# Notebook: a three-digit-free look at one small helical binderA phenylalanine on a target helix is the landmark of this site: a flat, greasy ring with valine, alanine and leucine close by, and glutamates and a loop tyrosine around them. The target is a bacterial anti-sigma factor antagonist, and the binder is a 91-residue helical minibinder. Every structure and every outcome below was computed; nothing was measured.

Target: MQTLKIMQSMDRDDDTIRILACEGYMNFETYDYAMDIVNRLIQHGINRIVFDLSEVEYISSSGWAVFLGPSNTARSFGGDVKIAAMKDQVKFVFEALELNNVIESYDTVEKAVAAFKKKGN

Starting design: SVFEELRRSGFTEDERRAMLYIVDVILRGPGSPEAERLVREMLRRNGVPLDEGLLRTALQLAKDDPIAFVRVMRKAFREARRERRRRRRRR

The phenylalanine is Phe92. In the starting model, the binder's helix 5 lay against it and its neighbors Val93, Glu95, Ala96 and Leu97, while helix 4 reached from Phe92 towards Tyr58 and Gln2. Each variant was compared with the best design so far.

## 1. Valine 72 to tryptophan, glutamate 79 to tyrosine

Both residues sat on helix 5. Valine 72 packed against the target's Phe92 and Val93, and glutamate 79 lay along Phe92. What this pair of edits does, basically, is reduce predicted binding by a large margin. The model no longer settled on a reliable docking, so no new contacts can be read. Two bulky aromatic rings may have been too large for the space, though the edits were not separated. The starting design stayed in place.

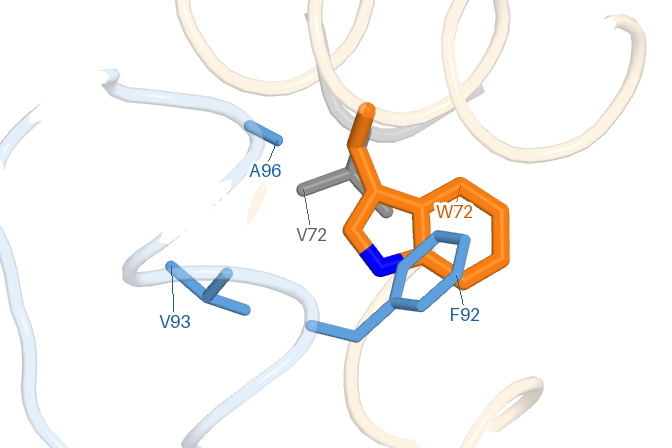
Close-up of valine 72 to tryptophan near the target's Phe92, Val93 and Ala96, with the old side chain gray, the new one orange and the target blue. Each close-up shows one of several predicted models, with close polar atoms joined by dashes; a bond that most other predictions lack is treated as absent in the text.

## 2. Threonine 57 to leucine, valine 72 to alanine, alanine 76 to lysine

Threonine 57, on helix 4, touched the target's Tyr58. On helix 5, valine 72 packed on Phe92 and Val93, and alanine 76 on Phe92. If these three edits are introduced into the binder, binding to the target is predicted to weaken greatly. Again the docking was unreliable. Alanine 72 offers less greasy surface and lysine 76 brings a long charged chain towards Phe92; either could have contributed. The starting design was kept.

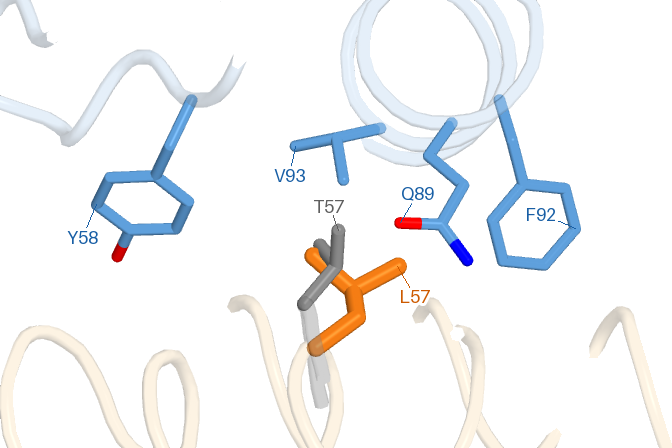
Close-up of threonine 57 to leucine, with the target's Tyr58, Gln89, Phe92 and Val93.

## 3. Leucine 61 to tyrosine

Leucine 61, on helix 4, packed against the target's Tyr58 and Val93. Binding was evaluated computationally for leucine 61 to tyrosine, which hurt predicted binding. Yet the new side chain touched more: it packed on Tyr58, Ser60, Ser61 and Val93, and hydrogen-bonded to Trp64 and to the backbone of Ile59 and Ser61. Meanwhile the binder's glutamine 60 lost its hydrogen bond to Gln2. The larger, more polar side chain may have disturbed its neighbor, a cost the added contacts did not repay. Leucine 61 stayed.

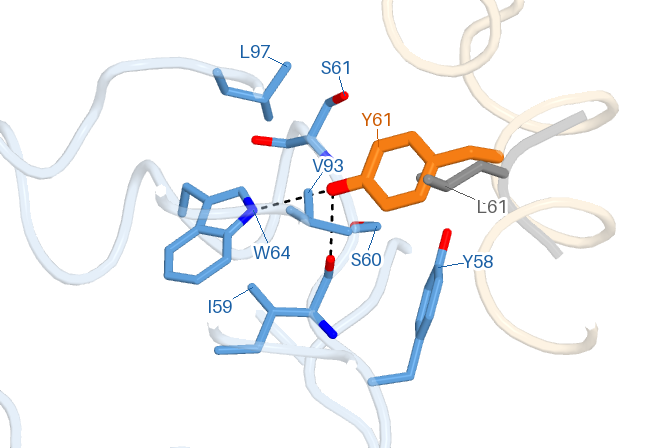
Close-up of leucine 61 to tyrosine, with the target's Tyr58, Ile59, Ser60, Ser61, Trp64, Val93 and Leu97.

## 4. Valine 72 to leucine

This edit tested valine 72 by itself, where it packed on the target's Phe92 and Val93. If you make valine 72 to leucine in this binder, predicted binding to the target goes down, and by a lot. Leucine touched the same two residues, so the contacts do not explain the drop. Leucine is the larger side chain, and a tight fit is one possible reason. Valine 72 stayed.

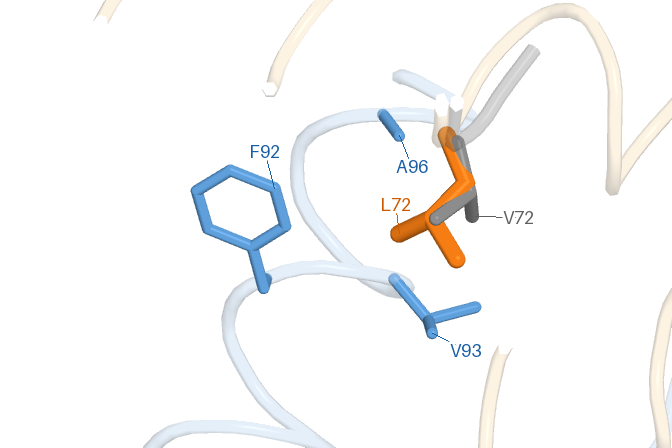
Close-up of valine 72 to leucine, with the target's Phe92, Val93 and Ala96.

## 5. Glutamine 60 to methionine

Glutamine 60, on helix 4, hydrogen-bonded to the target's Gln2 and packed on Tyr58. What glutamine 60 to methionine does, basically, is leave predicted binding about as it was. Methionine gave up the hydrogen bond but packed on both Tyr25 and Tyr58. Greasy contact with the two rings probably offset the lost polar one. With no clear gain, the edit was not carried forward.

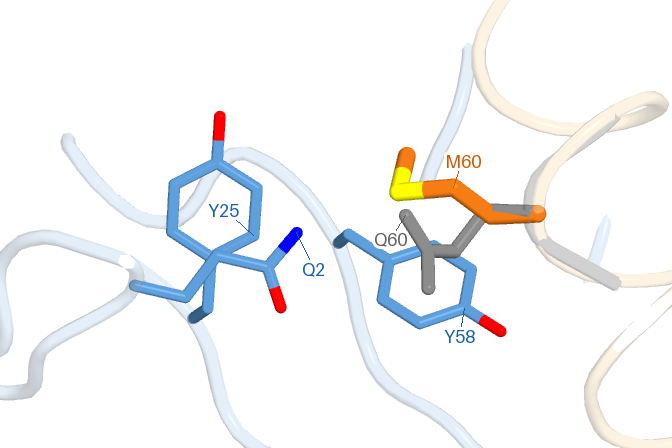
Close-up of glutamine 60 to methionine, with the target's Gln2, Tyr25 and Tyr58.

## 6. Glycine 47 to arginine, glutamine 60 to asparagine, glutamate 79 to aspartate

Glycine 47, in a loop, had no steady contact with the target. Glutamine 60 bonded to Gln2 and packed on Tyr58; glutamate 79 packed on Phe92. If these edits are introduced together, binding to the target is predicted to weaken. Arginine 47 still made no steady contact, asparagine 60 kept only Tyr58, and aspartate 79 had little left of Phe92. Two side chains had been shortened, which may explain the lost reach, but the shares cannot be divided. The starting design remained the best.

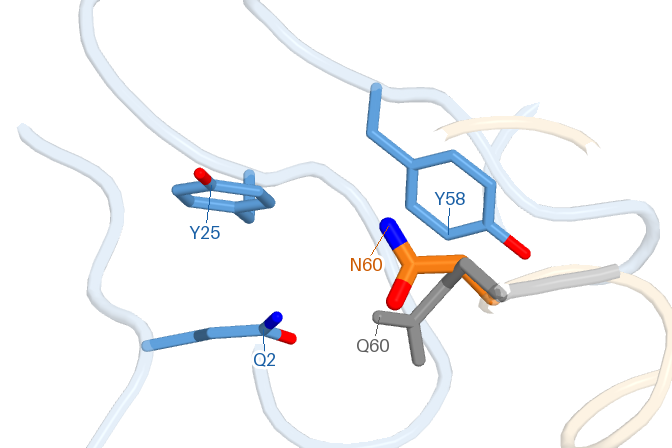
Close-up of glutamine 60 to asparagine, with the target's Gln2, Tyr25 and Tyr58.

## 7. Aspartate 64 to threonine

Aspartate 64, near the end of helix 4, hydrogen-bonded to the target's Tyr58. Binding was evaluated in the model for aspartate 64 to threonine, which hurt predicted binding badly. Threonine kept only a marginal touch on Tyr58, and glutamine 60's hydrogen bond to Gln2 vanished too. Threonine lacks aspartate's charge, so a weaker polar partner for Tyr58 is a plausible cause. Aspartate 64 stayed.

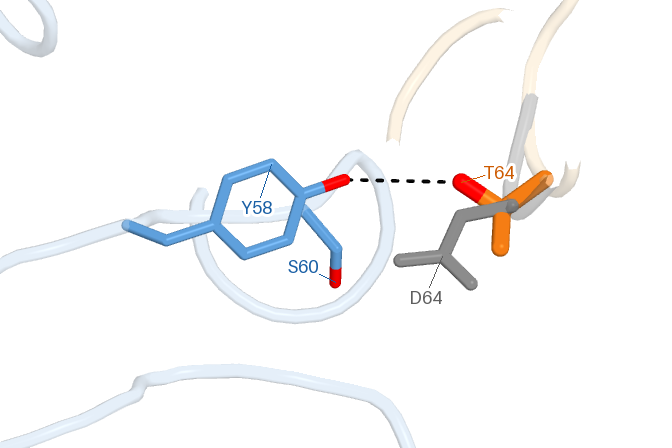
Close-up of aspartate 64 to threonine, with the target's Tyr58 and Ser60.

## 8. Arginine 71 to leucine, valine 72 to alanine, lysine 75 to aspartate

All three sat on helix 5. Arginine 71 packed on the target's Leu97 and valine 72 on Phe92 and Val93. Lysine 75 packed on Phe92, Glu95 and Ala96 and formed a salt bridge with Glu95. If you make these edits in this binder, predicted binding to the target goes down sharply. No docking could be trusted. Aspartate 75 would set a negative charge near Glu95, a likely source of repulsion, although the other edits may share the blame. None was kept.

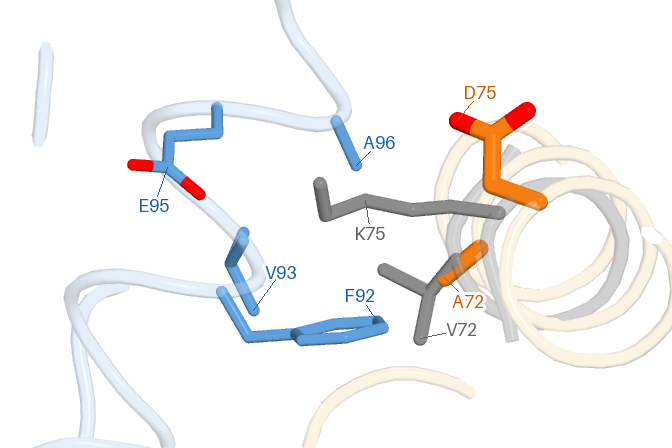
Close-up of lysine 75 to aspartate and valine 72 to alanine, the variant laid onto the earlier design's pose, with the target's Phe92, Val93, Glu95 and Ala96.

## 9. Proline 30 to serine, glycine 53 to alanine

Proline 30, in a loop, had no steady contact with the target. Glycine 53, on helix 4, only grazed Gln89. What this pair does, basically, is boost predicted binding. Serine 30 still made no steady contact, while alanine 53 packed on Gln89. Alanine's small added bulk may have helped, but the pair was never split. Both edits were carried forward.

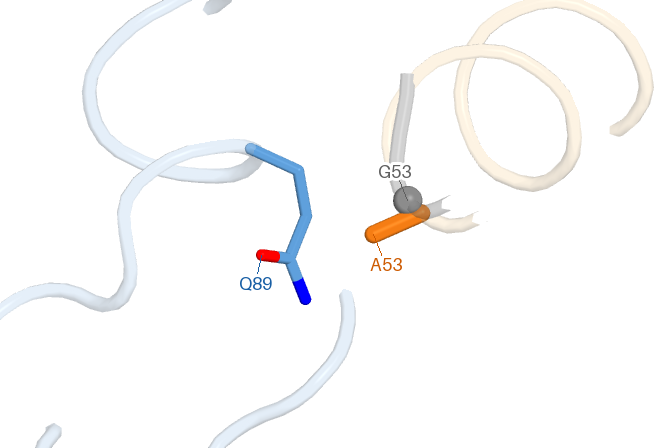
Close-up of glycine 53 to alanine, with the target's Gln89.

## 10. Glutamine 60 to leucine, aspartate 65 to phenylalanine, alanine 76 to glycine

Glutamine 60 bonded to the target's Gln2 and packed on Tyr58. Aspartate 65, in the loop after helix 4, hydrogen-bonded to Ser61, and alanine 76 packed on Phe92. If these edits are introduced into the binder, binding to the target is predicted to weaken greatly. The docking became unreliable. Phenylalanine cannot replace aspartate's polar bond to a serine, which may be part of the reason. The best design so far was unchanged.

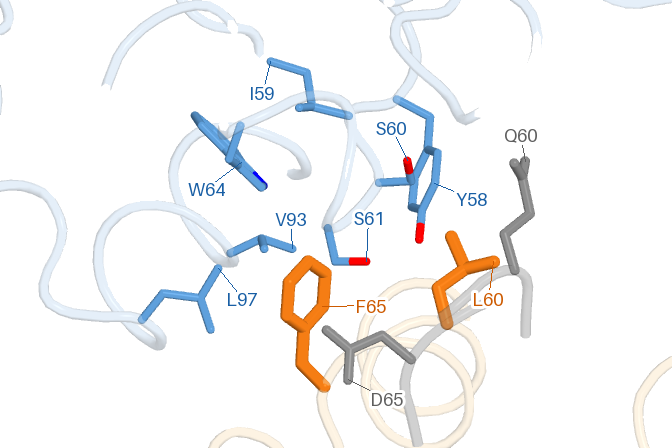
Close-up of aspartate 65 to phenylalanine and glutamine 60 to leucine, with the target's Tyr58, Ile59, Ser60, Ser61, Trp64, Val93 and Leu97.

## 11. Tyrosine 21 to glutamate

Tyrosine 21, on helix 2, had no steady contact with the target. Binding was evaluated computationally for tyrosine 21 to glutamate, which helped predicted binding. Glutamate 21 did not touch the target either. Elsewhere, leucine 54 and threonine 57 now packed on Gln89, and leucine 61's backbone hydrogen-bonded to Tyr58. The effect was presumably indirect, but the contacts do not show how it arose. The edit was carried forward.

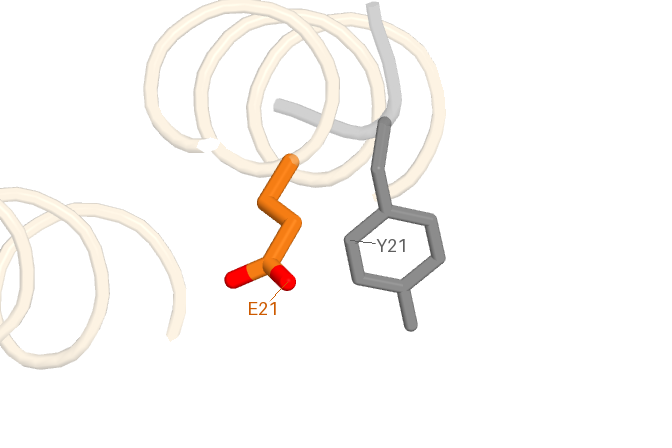
Close-up of tyrosine 21 to glutamate, the old binder laid onto the new pose, with no target residue close enough to be drawn.

## 12. Glutamine 60 to arginine

Glutamine 60 still bonded to the target's Gln2 and packed on Tyr58. If you make glutamine 60 to arginine in this binder, predicted binding to the target goes down. Arginine kept Tyr58 but not Gln2. Leucine 61's backbone bond to Tyr58 and valine 72's contact with Ala96 were also lost. The longer, charged side chain may have unsettled the surrounding fit. Glutamine 60 stayed.

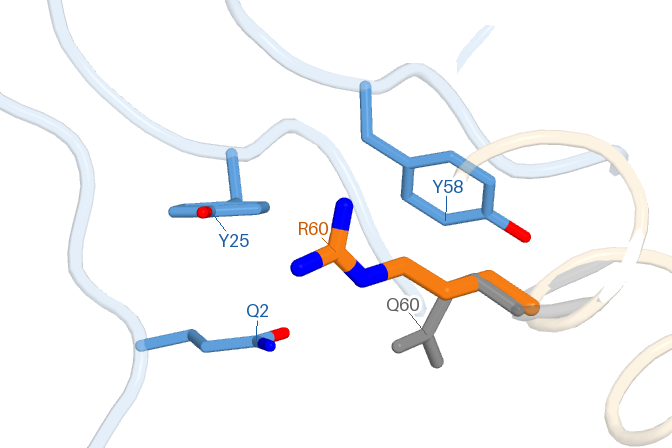
Close-up of glutamine 60 to arginine, with the target's Gln2, Tyr25 and Tyr58.

## 13. Glutamine 60 to methionine, aspartate 65 to glutamine, glutamate 79 to leucine

Glutamine 60 touched the target's Gln2 and Tyr58, aspartate 65 bonded to and packed on Ser61, and glutamate 79 packed on Phe92. What these edits do together, basically, is reduce predicted binding by a large margin. The new residues all kept contacts: methionine 60 with Tyr25 and Tyr58, glutamine 65 with Ser61, including its backbone, and leucine 79 with Phe92. Losses came elsewhere, at leucine 54, leucine 61 and arginine 71. Removing two negative charges may have mattered, but no single edit can be blamed. The earlier design stayed.

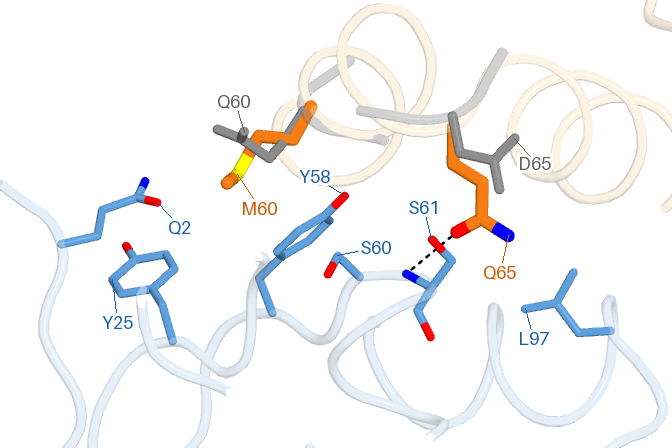
Close-up of glutamine 60 to methionine and aspartate 65 to glutamine, with the target's Gln2, Tyr25, Tyr58, Ser60, Ser61 and Leu97.

## 14. Glutamine 60 to arginine, leucine 61 to tyrosine

Glutamine 60 bonded to the target's Gln2 and packed on Tyr58; leucine 61 packed on Tyr58 and bonded to it through its backbone. If both edits are introduced, binding to the target is predicted to stay about the same. Arginine 60 kept Tyr58. Tyrosine 61 packed on Tyr58, Ser60, Ser61, Val93 and Leu97, with hydrogen bonds to Trp64 and the backbone of Ile59 and Ser61. Aspartate 64 lost its bond to Tyr58. Gains and losses seem to have balanced. Neither edit was kept.

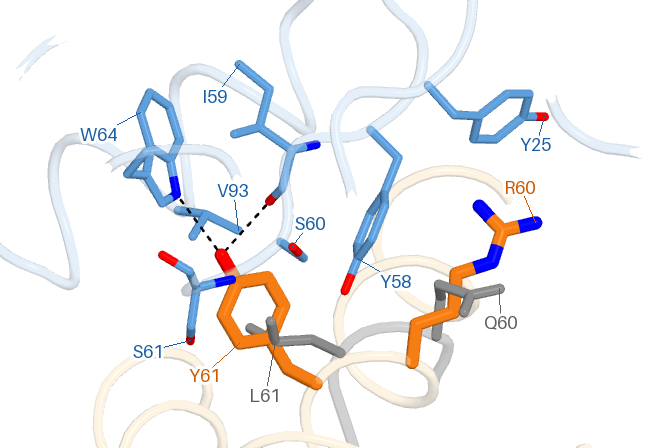
Close-up of leucine 61 to tyrosine and glutamine 60 to arginine, with the target's Tyr25, Tyr58, Ile59, Ser60, Ser61, Trp64 and Val93.

## 15. Leucine 54 to alanine, aspartate 64 to glutamate, lysine 75 to arginine

Leucine 54, on helix 4, packed on the target's Gln89 and Phe92. Aspartate 64 bonded to Tyr58, and lysine 75 packed on Phe92, Glu95 and Ala96 with a salt bridge to Glu95. Binding was evaluated in the model for these edits, which hurt predicted binding badly. No reliable docking remained. Two edits preserved charge, while alanine 54 removed greasy bulk near Phe92; that loss is a reasonable suspect, not a proven one. All three were dropped.

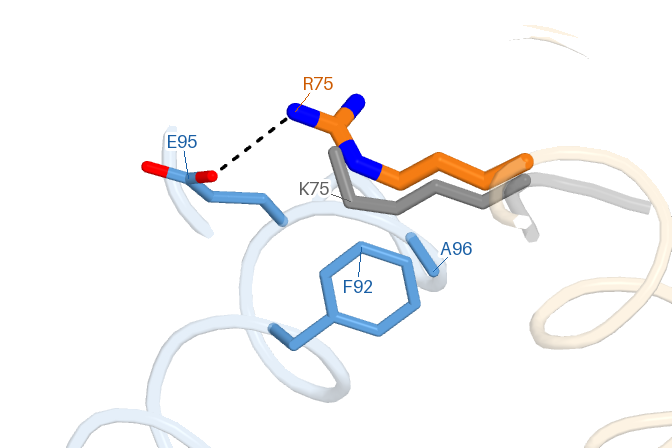
Close-up of lysine 75 to arginine, with the target's Phe92, Glu95 and Ala96.

## 16. Arginine 7 to alanine, leucine 20 to glutamate, glutamine 60 to arginine

Arginine 7, on helix 1, and leucine 20, on helix 2, had no steady contact with the target. Glutamine 60 bonded to Gln2 and packed on Tyr58. If you make these edits in this binder, predicted binding to the target goes up. Alanine 7 and glutamate 20 remained without contacts, and arginine 60 kept only Tyr58. Leucine 61's packing on Tyr58 and aspartate 64's bond to it disappeared, so the contacts do not explain the gain. Since arginine 60 alone had lowered the prediction, the benefit probably depended on one or both distant edits. All three were carried forward.

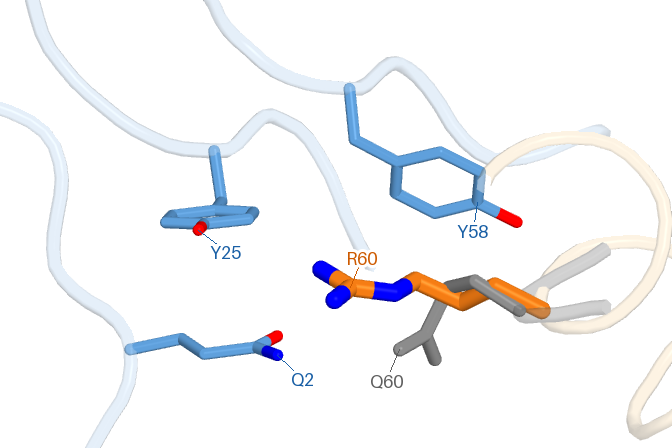
Close-up of glutamine 60 to arginine, with the target's Gln2, Tyr25 and Tyr58.

## 17. Isoleucine 22 to valine, arginine 56 to glutamate, arginine 74 to alanine

Isoleucine 22, on helix 2, and arginine 56, on helix 4, had no steady contact with the target. Arginine 74, on helix 5, formed a salt bridge with Glu98. What these edits do, basically, is leave predicted binding about as it was. None of the new residues made a steady contact, and the salt bridge was gone. However, leucine 61 now packed on Val93 and aspartate 64 bonded to Tyr58, which may have compensated. The edits were not kept.

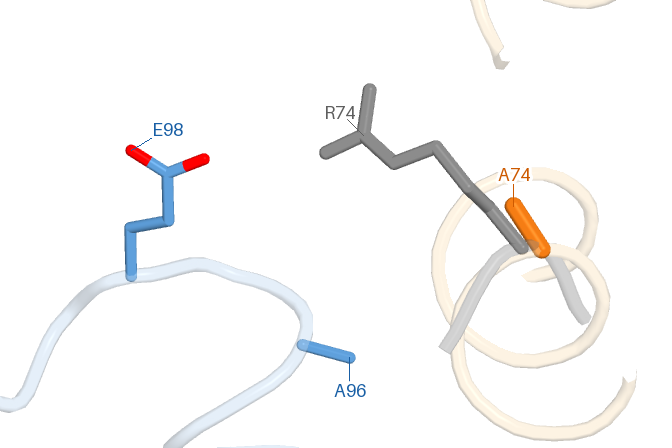
Close-up of arginine 74 to alanine, with the target's Ala96 and Glu98.

## The design at the close of the series

The overall best was the variant from section 16. It carried arginine 7 to alanine, leucine 20 to glutamate, tyrosine 21 to glutamate, proline 30 to serine, glycine 53 to alanine and glutamine 60 to arginine. Its predicted binding was far better than the starting design's, and its modelled interface was confident.

Final design: SVFEELARSGFTEDERRAMEEIVDVILRGSGSPEAERLVREMLRRNGVPLDEALLRTALRLAKDDPIAFVRVMRKAFREARRERRRRRRRR

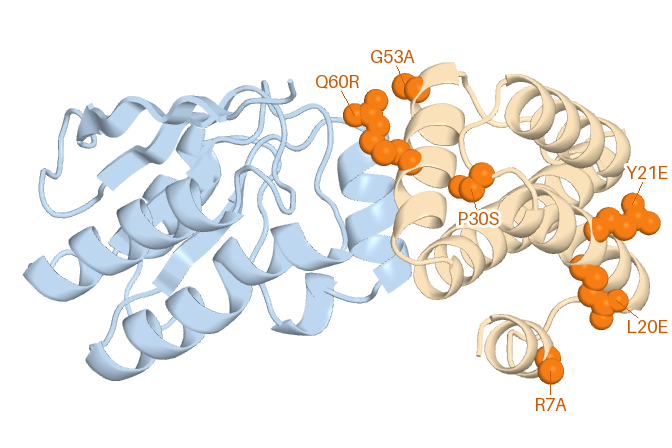
The whole final complex, target pale blue and binder pale orange, with the side chains that differ from the start shown as orange spheres.

## What this target wants from a binder

The predictions favor a compact, greasy contact on Phe92. Valine 72 is the clearest case: leucine alone was much worse, and tryptophan and alanine appeared only in failing combinations. Leucine 54 and alanine 76 also belong to this patch, though their replacements were never tested alone. Around it, lysine 75 suits Glu95, and a negative charge there is best avoided. Glutamate 79 is worth keeping, with the same doubt about combined edits.

Near Tyr58 and Ser61, the predictions favor small acidic side chains at 64 and 65. Threonine 64 was costly by itself, yet the best design lacked aspartate 64's bond to Tyr58, so that bond is not the whole story. Leucine 61 is a safer choice than tyrosine, whose many contacts brought no predicted gain. Position 60 tolerates methionine, while arginine depends on its surroundings. The salt bridge from arginine 74 to Glu98 looks dispensable, at least alongside other changes.

Finally, edits away from the interface deserve testing. Glutamate 21 improved the prediction without touching the target, a reminder that counting contacts is not enough to judge a design.